Interviewer: The target is an ACT domain-containing protein from Eubacteriales: MAIRQVSVFVENRPGKLHETLKMIADSGLNIRALSIAETKDFGILRLITSDTPKTIEVLSKESIINTTTVIAAKLEDRVGALCYVLDFLAQAEVNIEYIYAFTASEDFGAYVVIRVDDAQKAEEVLKAHNIPTLCEDDIKDI

The starting minibinder is: GEIKYELLSLRLYAHPDELIGKDVIVAAVKLRVEGNGKVKVVPILVKVSESTTEAEIEAMAMKKFREKYPYELN

Predicted structure:
Amino acid sequence: MAIRQVSVFVENRPGKLHETLKMIADSGLNIRALSIAETKDFGILRLITSDTPKTIEVLSKESIINTTTVIAAKLEDRVGALCYVLDFLAQAEVNIEYIYAFTASEDFGAYVVIRVDDAQKAEEVLKAHNIPTLCEDDIKDI
Amino acid sequence: GEIKYELLSLRLYAHPDELIGKDVIVAAVKLRVEGNGKVKVVPILVKVSESTTEAEIEAMAMKKFREKYPYELN
Repeated sequence: MAIRQVSVFVENRPGKLHETLKMIADSGLNIRALSIAETKDFGILRLITSDTPKTIEVLSKESIINTTTVIAAKLEDRVGALCYVLDFLAQAEVNIEYIYAFTASEDFGAYVVIRVDDAQKAEEVLKAHNIPTLCEDDIKDI
Repeated sequence: GEIKYELLSLRLYAHPDELIGKDVIVAAVKLRVEGNGKVKVVPILVKVSESTTEAEIEAMAMKKFREKYPYELN
């Protein structure tokens, strides 16, 4: 099963990003992965945390958020590991929207978060090629 | 005191950072706010629907400023 990313829309004002991240930390949530994207008028903070339902509850009080399905795929520790995974998705004509690093995975090696246009198809392709992926329960335990 | 508002810009973003699920529209509003001898330009985001009018969005942004950011004029 794919995992849920929480996207937080952050006003372009000094300190707003820091306020948002502090709210997460004060709630006892660990950040497993993050990425920051910019639009013309606001920032988008993309988050994978230790507790997705709690993240939604905490952030929705003060922020506009979305949830999005993403895949966390394992990378072998060798040259070209990312390209190897992405080649399978490309051959299956799965479009990749963006990628960012998973930051907390000492026991399980390295993972990458991949946002795709067809998460179900991407999961099927990765499974067919024996690429391990994480589920929601996995990100709690890390 | 009384806070005076001027709408400087309003831009709509349909479903930002979402490939499917069209349930979030974000209005990016810039307001000039004046009060307590200060003038500030503040960016405010509000969640809206396709039927929300510009007047309603301005009112939502003004309400959010009063509730979340009144300290900007302290």

All structures and binding changes here are computed, not measured.

Should I prioritize Y13M+E18Q? Binder Y13 hydrogen-bonds to target D41 and rests against F42, while binder E18 grazes target N66, T67, T68 and R115.

Designer: No, predicted binding falls. The design has no reliable pose. Losing the tyrosine's contacts may be responsible, but the swaps aren't separated.

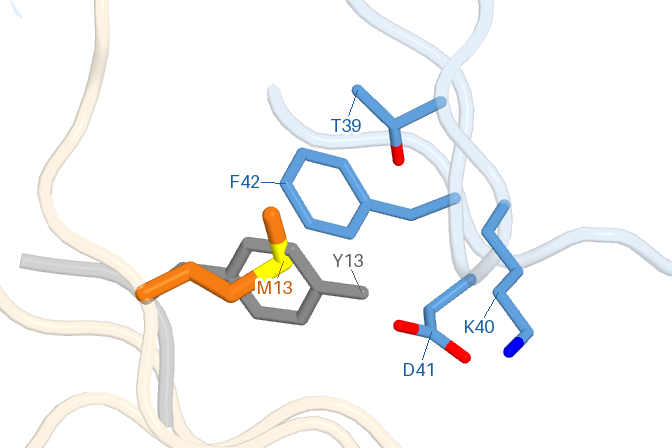
Y13M beside target D41 and F42, with the old side chain gray, the new one orange and target residues blue. Each close-up shows one of several predicted models, with close polar atoms joined by dashes; the discussion ignores those that don't recur across predictions.

Interviewer: Binder V24, on the second strand, touches target N66. After V24L, is predicted binding more or less avid?

Designer: More avid, the prediction suggests, so this becomes the parent sequence. Leucine keeps target N66 and reaches F9, which binder V26 releases. The longer side chain probably covers that ring better.

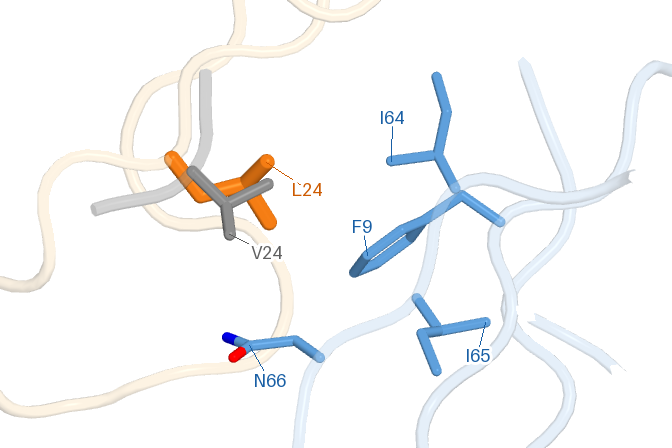
V24L with target F9, I64 and N66.

Interviewer: Binder D17, on the first strand, hydrogen-bonds to target Q5, S7 and Y98, pairs with R46, and touches F9 and I44. How does D17F rank against the parent sequence?

Designer: They look equivalent in predicted strength, so the swap is dropped. Phenylalanine finds no lasting contact, but binder E18 picks up target I44 and R46, perhaps compensating.

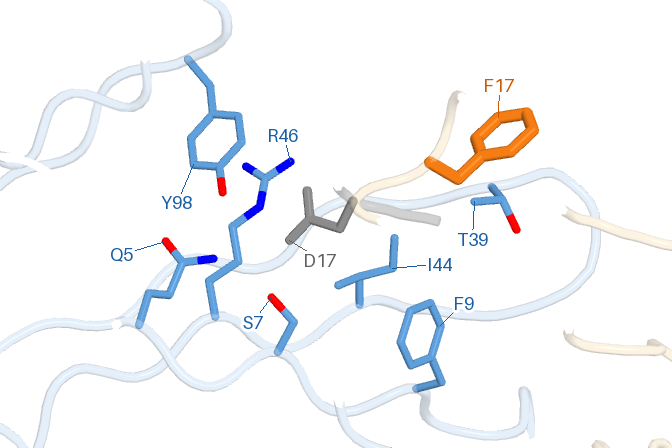
D17F with target Q5, S7, R46 and Y98.

Interviewer: Would H15F+D17N make the complex more or less stable? Binder H15 has no steady partner, and D17 holds that polar network.

Designer: Far more stable, as modelled, and both swaps carry forward. Binder F15 settles against target F9, F42 and I44, while binder P16, N17 and E18 engage target N66 through T68. Burying the hydrophobic patch under a ring plausibly helps, though neither swap is isolated.

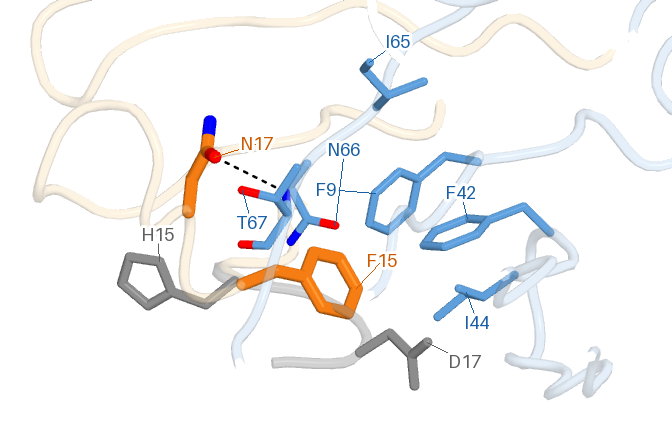
H15F+D17N with target F9, F42, I44 and N66, the old binder overlaid on the new pose.

Interviewer: Binder P70, in the helix, makes no consistent target contact. Is P70A worth prioritizing?

Designer: Not particularly; predicted binding is unchanged. Alanine finds no partner either, and proline stays.

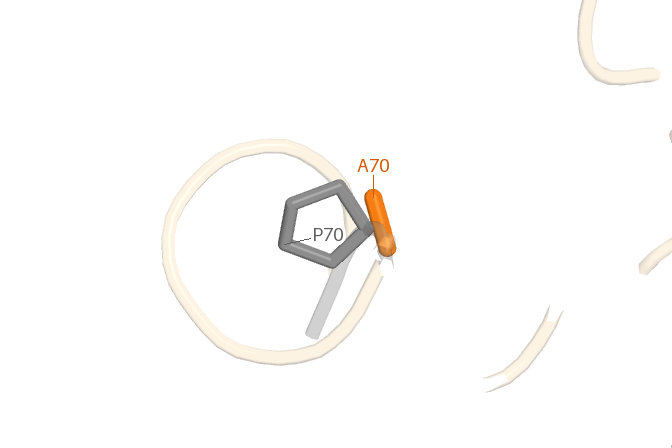
P70A, with no target residue close enough to draw.

Interviewer: Binder loop residue S51 also lacks a steady contact. Is S51T predicted to bind more or less avidly?

Designer: Apparently neither, by prediction. Threonine likewise sits off the interface, so serine stays.

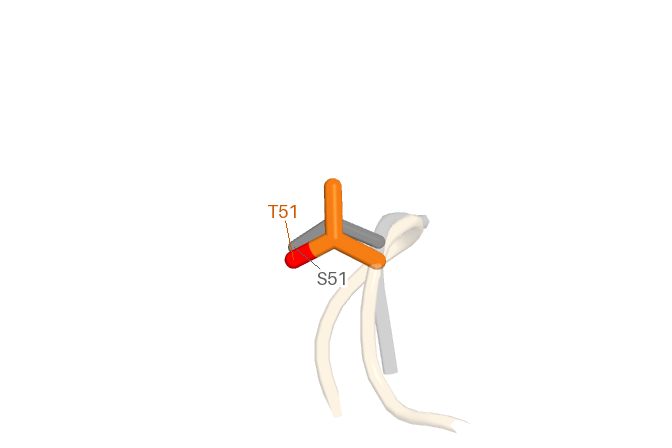
S51T, with no target residue in drawing range.

Interviewer: Rank Y5H+L19D+V41D against the parent sequence. Binder loop residue L19 touches target I56 and T67; binder Y5 and V41 have no regular partners.

Designer: The design is predicted to bind more strongly and becomes the parent sequence. Binder D19 forms a salt bridge with target R4 and a hydrogen bond with T67, although binder N17 and E18 lose their bonds to target T67. The other swaps add no contacts, so charge pairing is the likeliest explanation, though unproven.

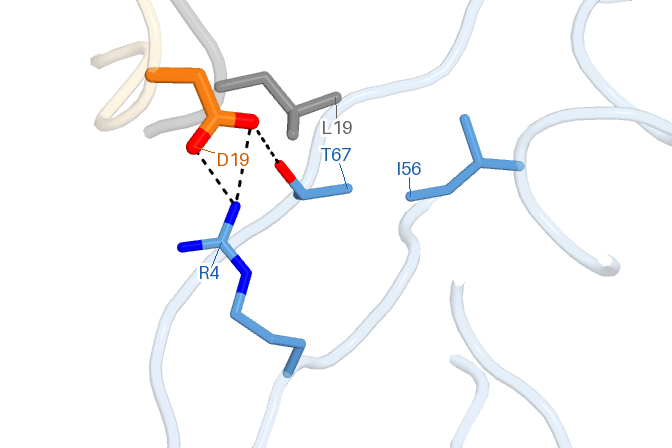
L19D with target R4, I56 and T67.

Interviewer: Would D19H+L24R+K47M make the complex more or less stable? Binder D19 holds target R4 and T67, binder L24 touches target F9, I64 and N66, and binder K47 leans on target I64.

Designer: Less stable, as computed. Histidine loses the salt bridge, arginine keeps only target N66, and methionine still meets I64. Lost charge pairing and hydrophobic cover could both contribute.

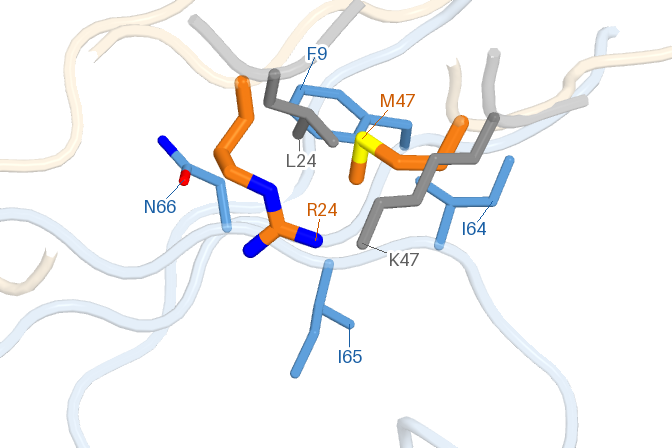
L24R+K47M with target F9, I64 and N66.

Interviewer: Should I prioritize N17Y+E18H+V26M? Binder N17 skims target N66, binder E18 pairs with target R4 and R115 and hydrogen-bonds to T69, and binder V26 touches target F9 and I64.

Designer: No, expected binding falls sharply. Tyrosine bonds to the backbone of target I65 and methionine adds F42, but histidine gives up both salt bridges, contacting only R115. Removing an acid between two arginines may be the main cost.

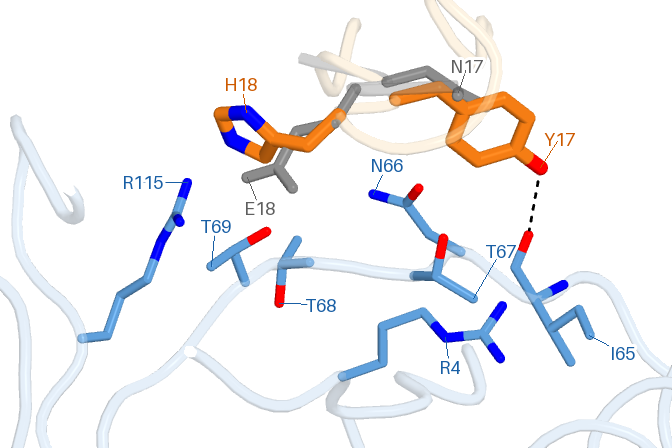
N17Y+E18H with target R4, N66, T69 and R115.

Interviewer: After R11W+L24W+L45K, is modelled binding more or less avid? Binder R11 pairs with target D41, and binder L24 covers target F9, I64 and N66. Binder L45, on the third strand, lies against target F9, V10, E11 and F42.

Designer: Much less avid, in the prediction. No dependable pose emerges, so contacts can't explain it. A charge on the hydrophobic patch, added bulk and a lost salt bridge are all suspects.

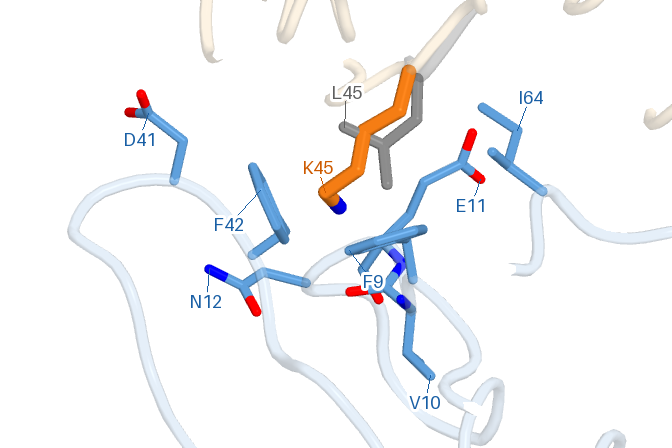
L45K overlaid on the earlier design's pose, with target F9, V10, E11 and F42.

Interviewer: Which is predicted to bind more strongly, L24F or the parent sequence, with its leucine against target F9, I64 and N66?

Designer: The parent sequence, as modelled. Phenylalanine adds target I65, but binder V26 and K47 both lose target I64. The ring may crowd out its neighbours.

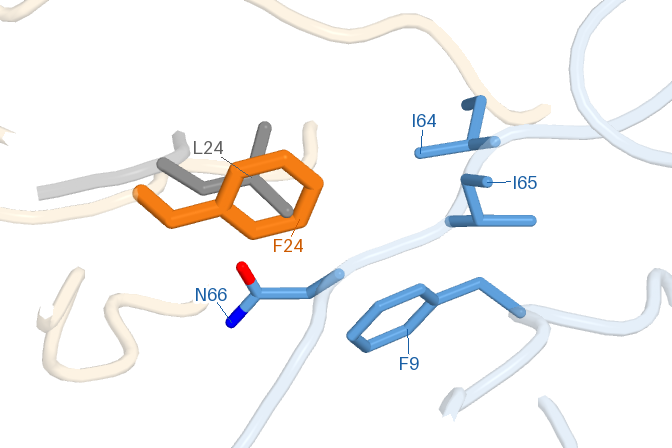
L24F with target F9, I64, I65 and N66.

Interviewer: Binder P16 hydrogen-bonds through its backbone to target N66. Would P16F make the complex more or less stable?

Designer: About equally stable, by prediction, so proline stays. The bond persists, presumably because it doesn't depend on the side chain.

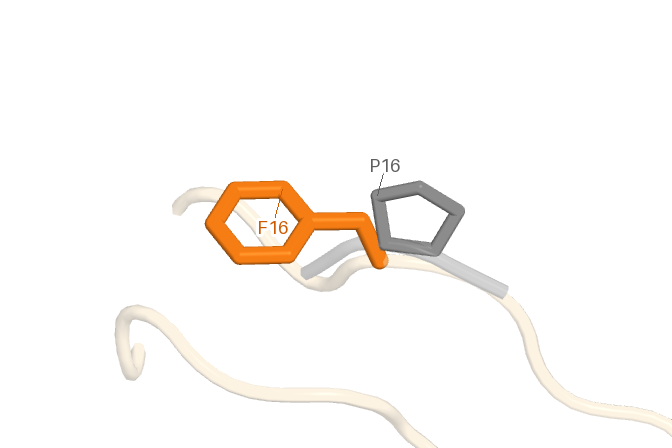
P16F, with no target residue near enough to show.

Interviewer: Does L24I+Y71H deserve priority? Binder L24 meets target F9, I64 and N66, while binder Y71, in the helix, brushes target R13.

Designer: No particular priority; computed binding holds level, and neither swap is kept. Isoleucine retains target F9 and N66, and histidine has no firm contact. An aliphatic side chain of leucine's size seems sufficient.

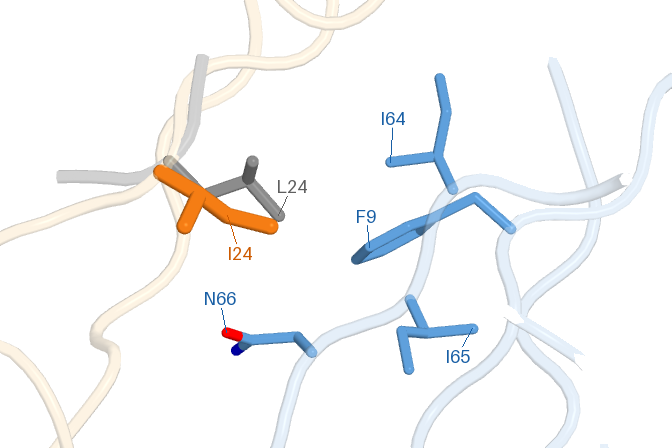
L24I with target F9, I64 and N66.

Interviewer: Is F15Y+N17Y+Y69T expected to bind more or less avidly? Binder F15 covers target F9, F42 and I44, and binder N17 grazes target N66. Binder Y69 hydrogen-bonds to target E11 and K16 and rests on R13.

Designer: Less avidly, the prediction suggests. Binder Y15 keeps the patch and Y17 presses on target N66, but threonine retains only target R13. Binder D19 also loses target R4 and T67. Those missing polar contacts may explain the decline, though no single swap can be blamed.

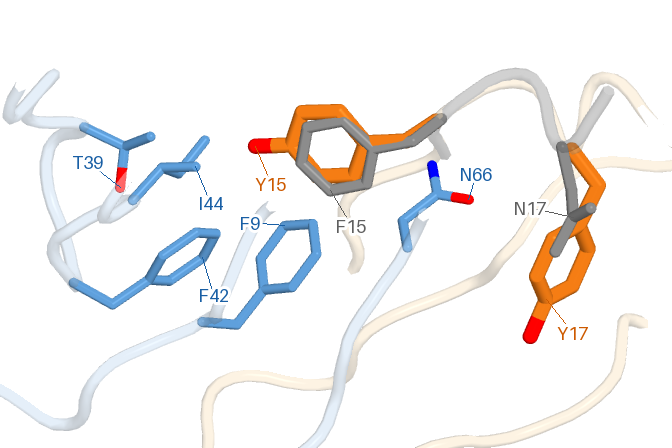
F15Y+N17Y with target F9, F42, I44 and N66.

Interviewer: Rank Y13Q+E18K+L45M against the parent sequence. Binder Y13 contacts target T39, D41 and F42; binder E18 bridges target R4 and R115; binder L45 touches target F9, V10, E11 and F42.

Designer: The parent sequence is predicted to bind far more strongly. Glutamine only brushes target F42, lysine loses both arginines, and methionine keeps most of leucine's contacts. Charge reversal and the missing ring probably matter most.

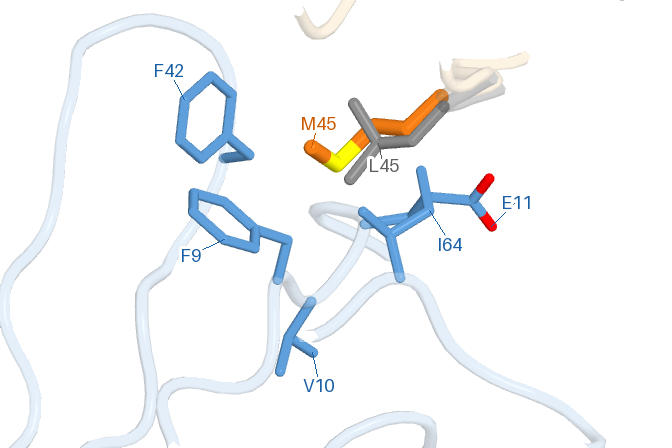
L45M with target F9, V10, E11 and F42.

Interviewer: Binder Y71 just reaches target R13. With Y71H alone, is the complex more or less stable?

Designer: About equally stable, as modelled, so tyrosine stays. Histidine makes no lasting contact, suggesting that this light touch contributes little.

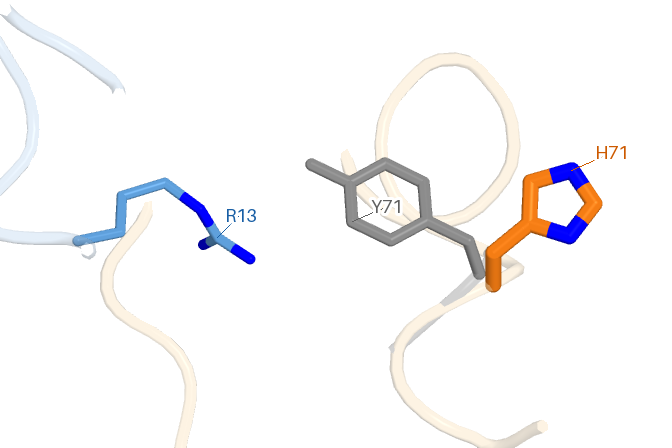
Y71H with target R13.

Interviewer: Which design comes out best overall?

Designer: The one carrying Y5H+H15F+D17N+L19D+V24L+V41D. It has a confidently modelled interface and is predicted to bind far better than the start: GEIKHELLSLRLYAFPNEDIGKDLIVAAVKLRVEGNGKVKDVPILVKVSESTTEAEIEAMAMKKFREKYPYELN

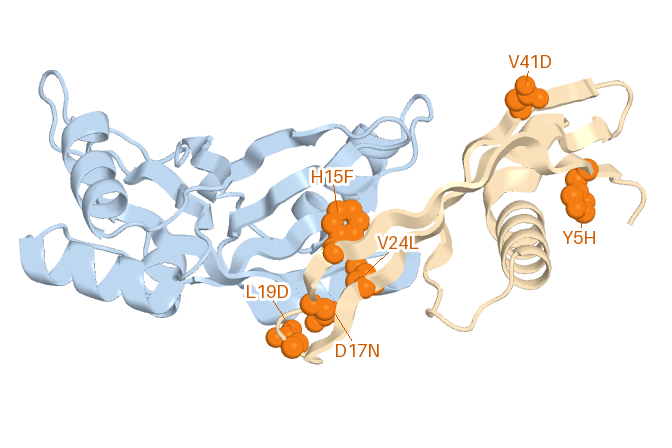
The whole final complex, with the target pale blue, the binder pale orange and side chains differing from the start as orange spheres.

Interviewer: What does this target want from a binder?

Designer: The predictions favor hydrophobic cover over target F9, F42, I44 and I64, supplied by binder F15, L24, V26 and L45. Size matters at binder position 24, where leucine or isoleucine appears to suit better than valine or phenylalanine.

Around that core, they favor acids at binder positions 18 and 19, facing the target's R4 and R115 region. Binder Y13 and R11 offer target D41 a hydrogen bond and a positive charge. From the helix, binder Y69 bonds to target E11 and K16, while binder K64, K68 and E72 pair with target E11, E62 and R13, respectively.

They argue against removing those loop acids, replacing binder Y13 or Y69, or putting charge or excess bulk into the hydrophobic core, though most of that evidence comes from combined swaps. The swaps at binder positions 16, 51, 70 and 71 make little predicted difference.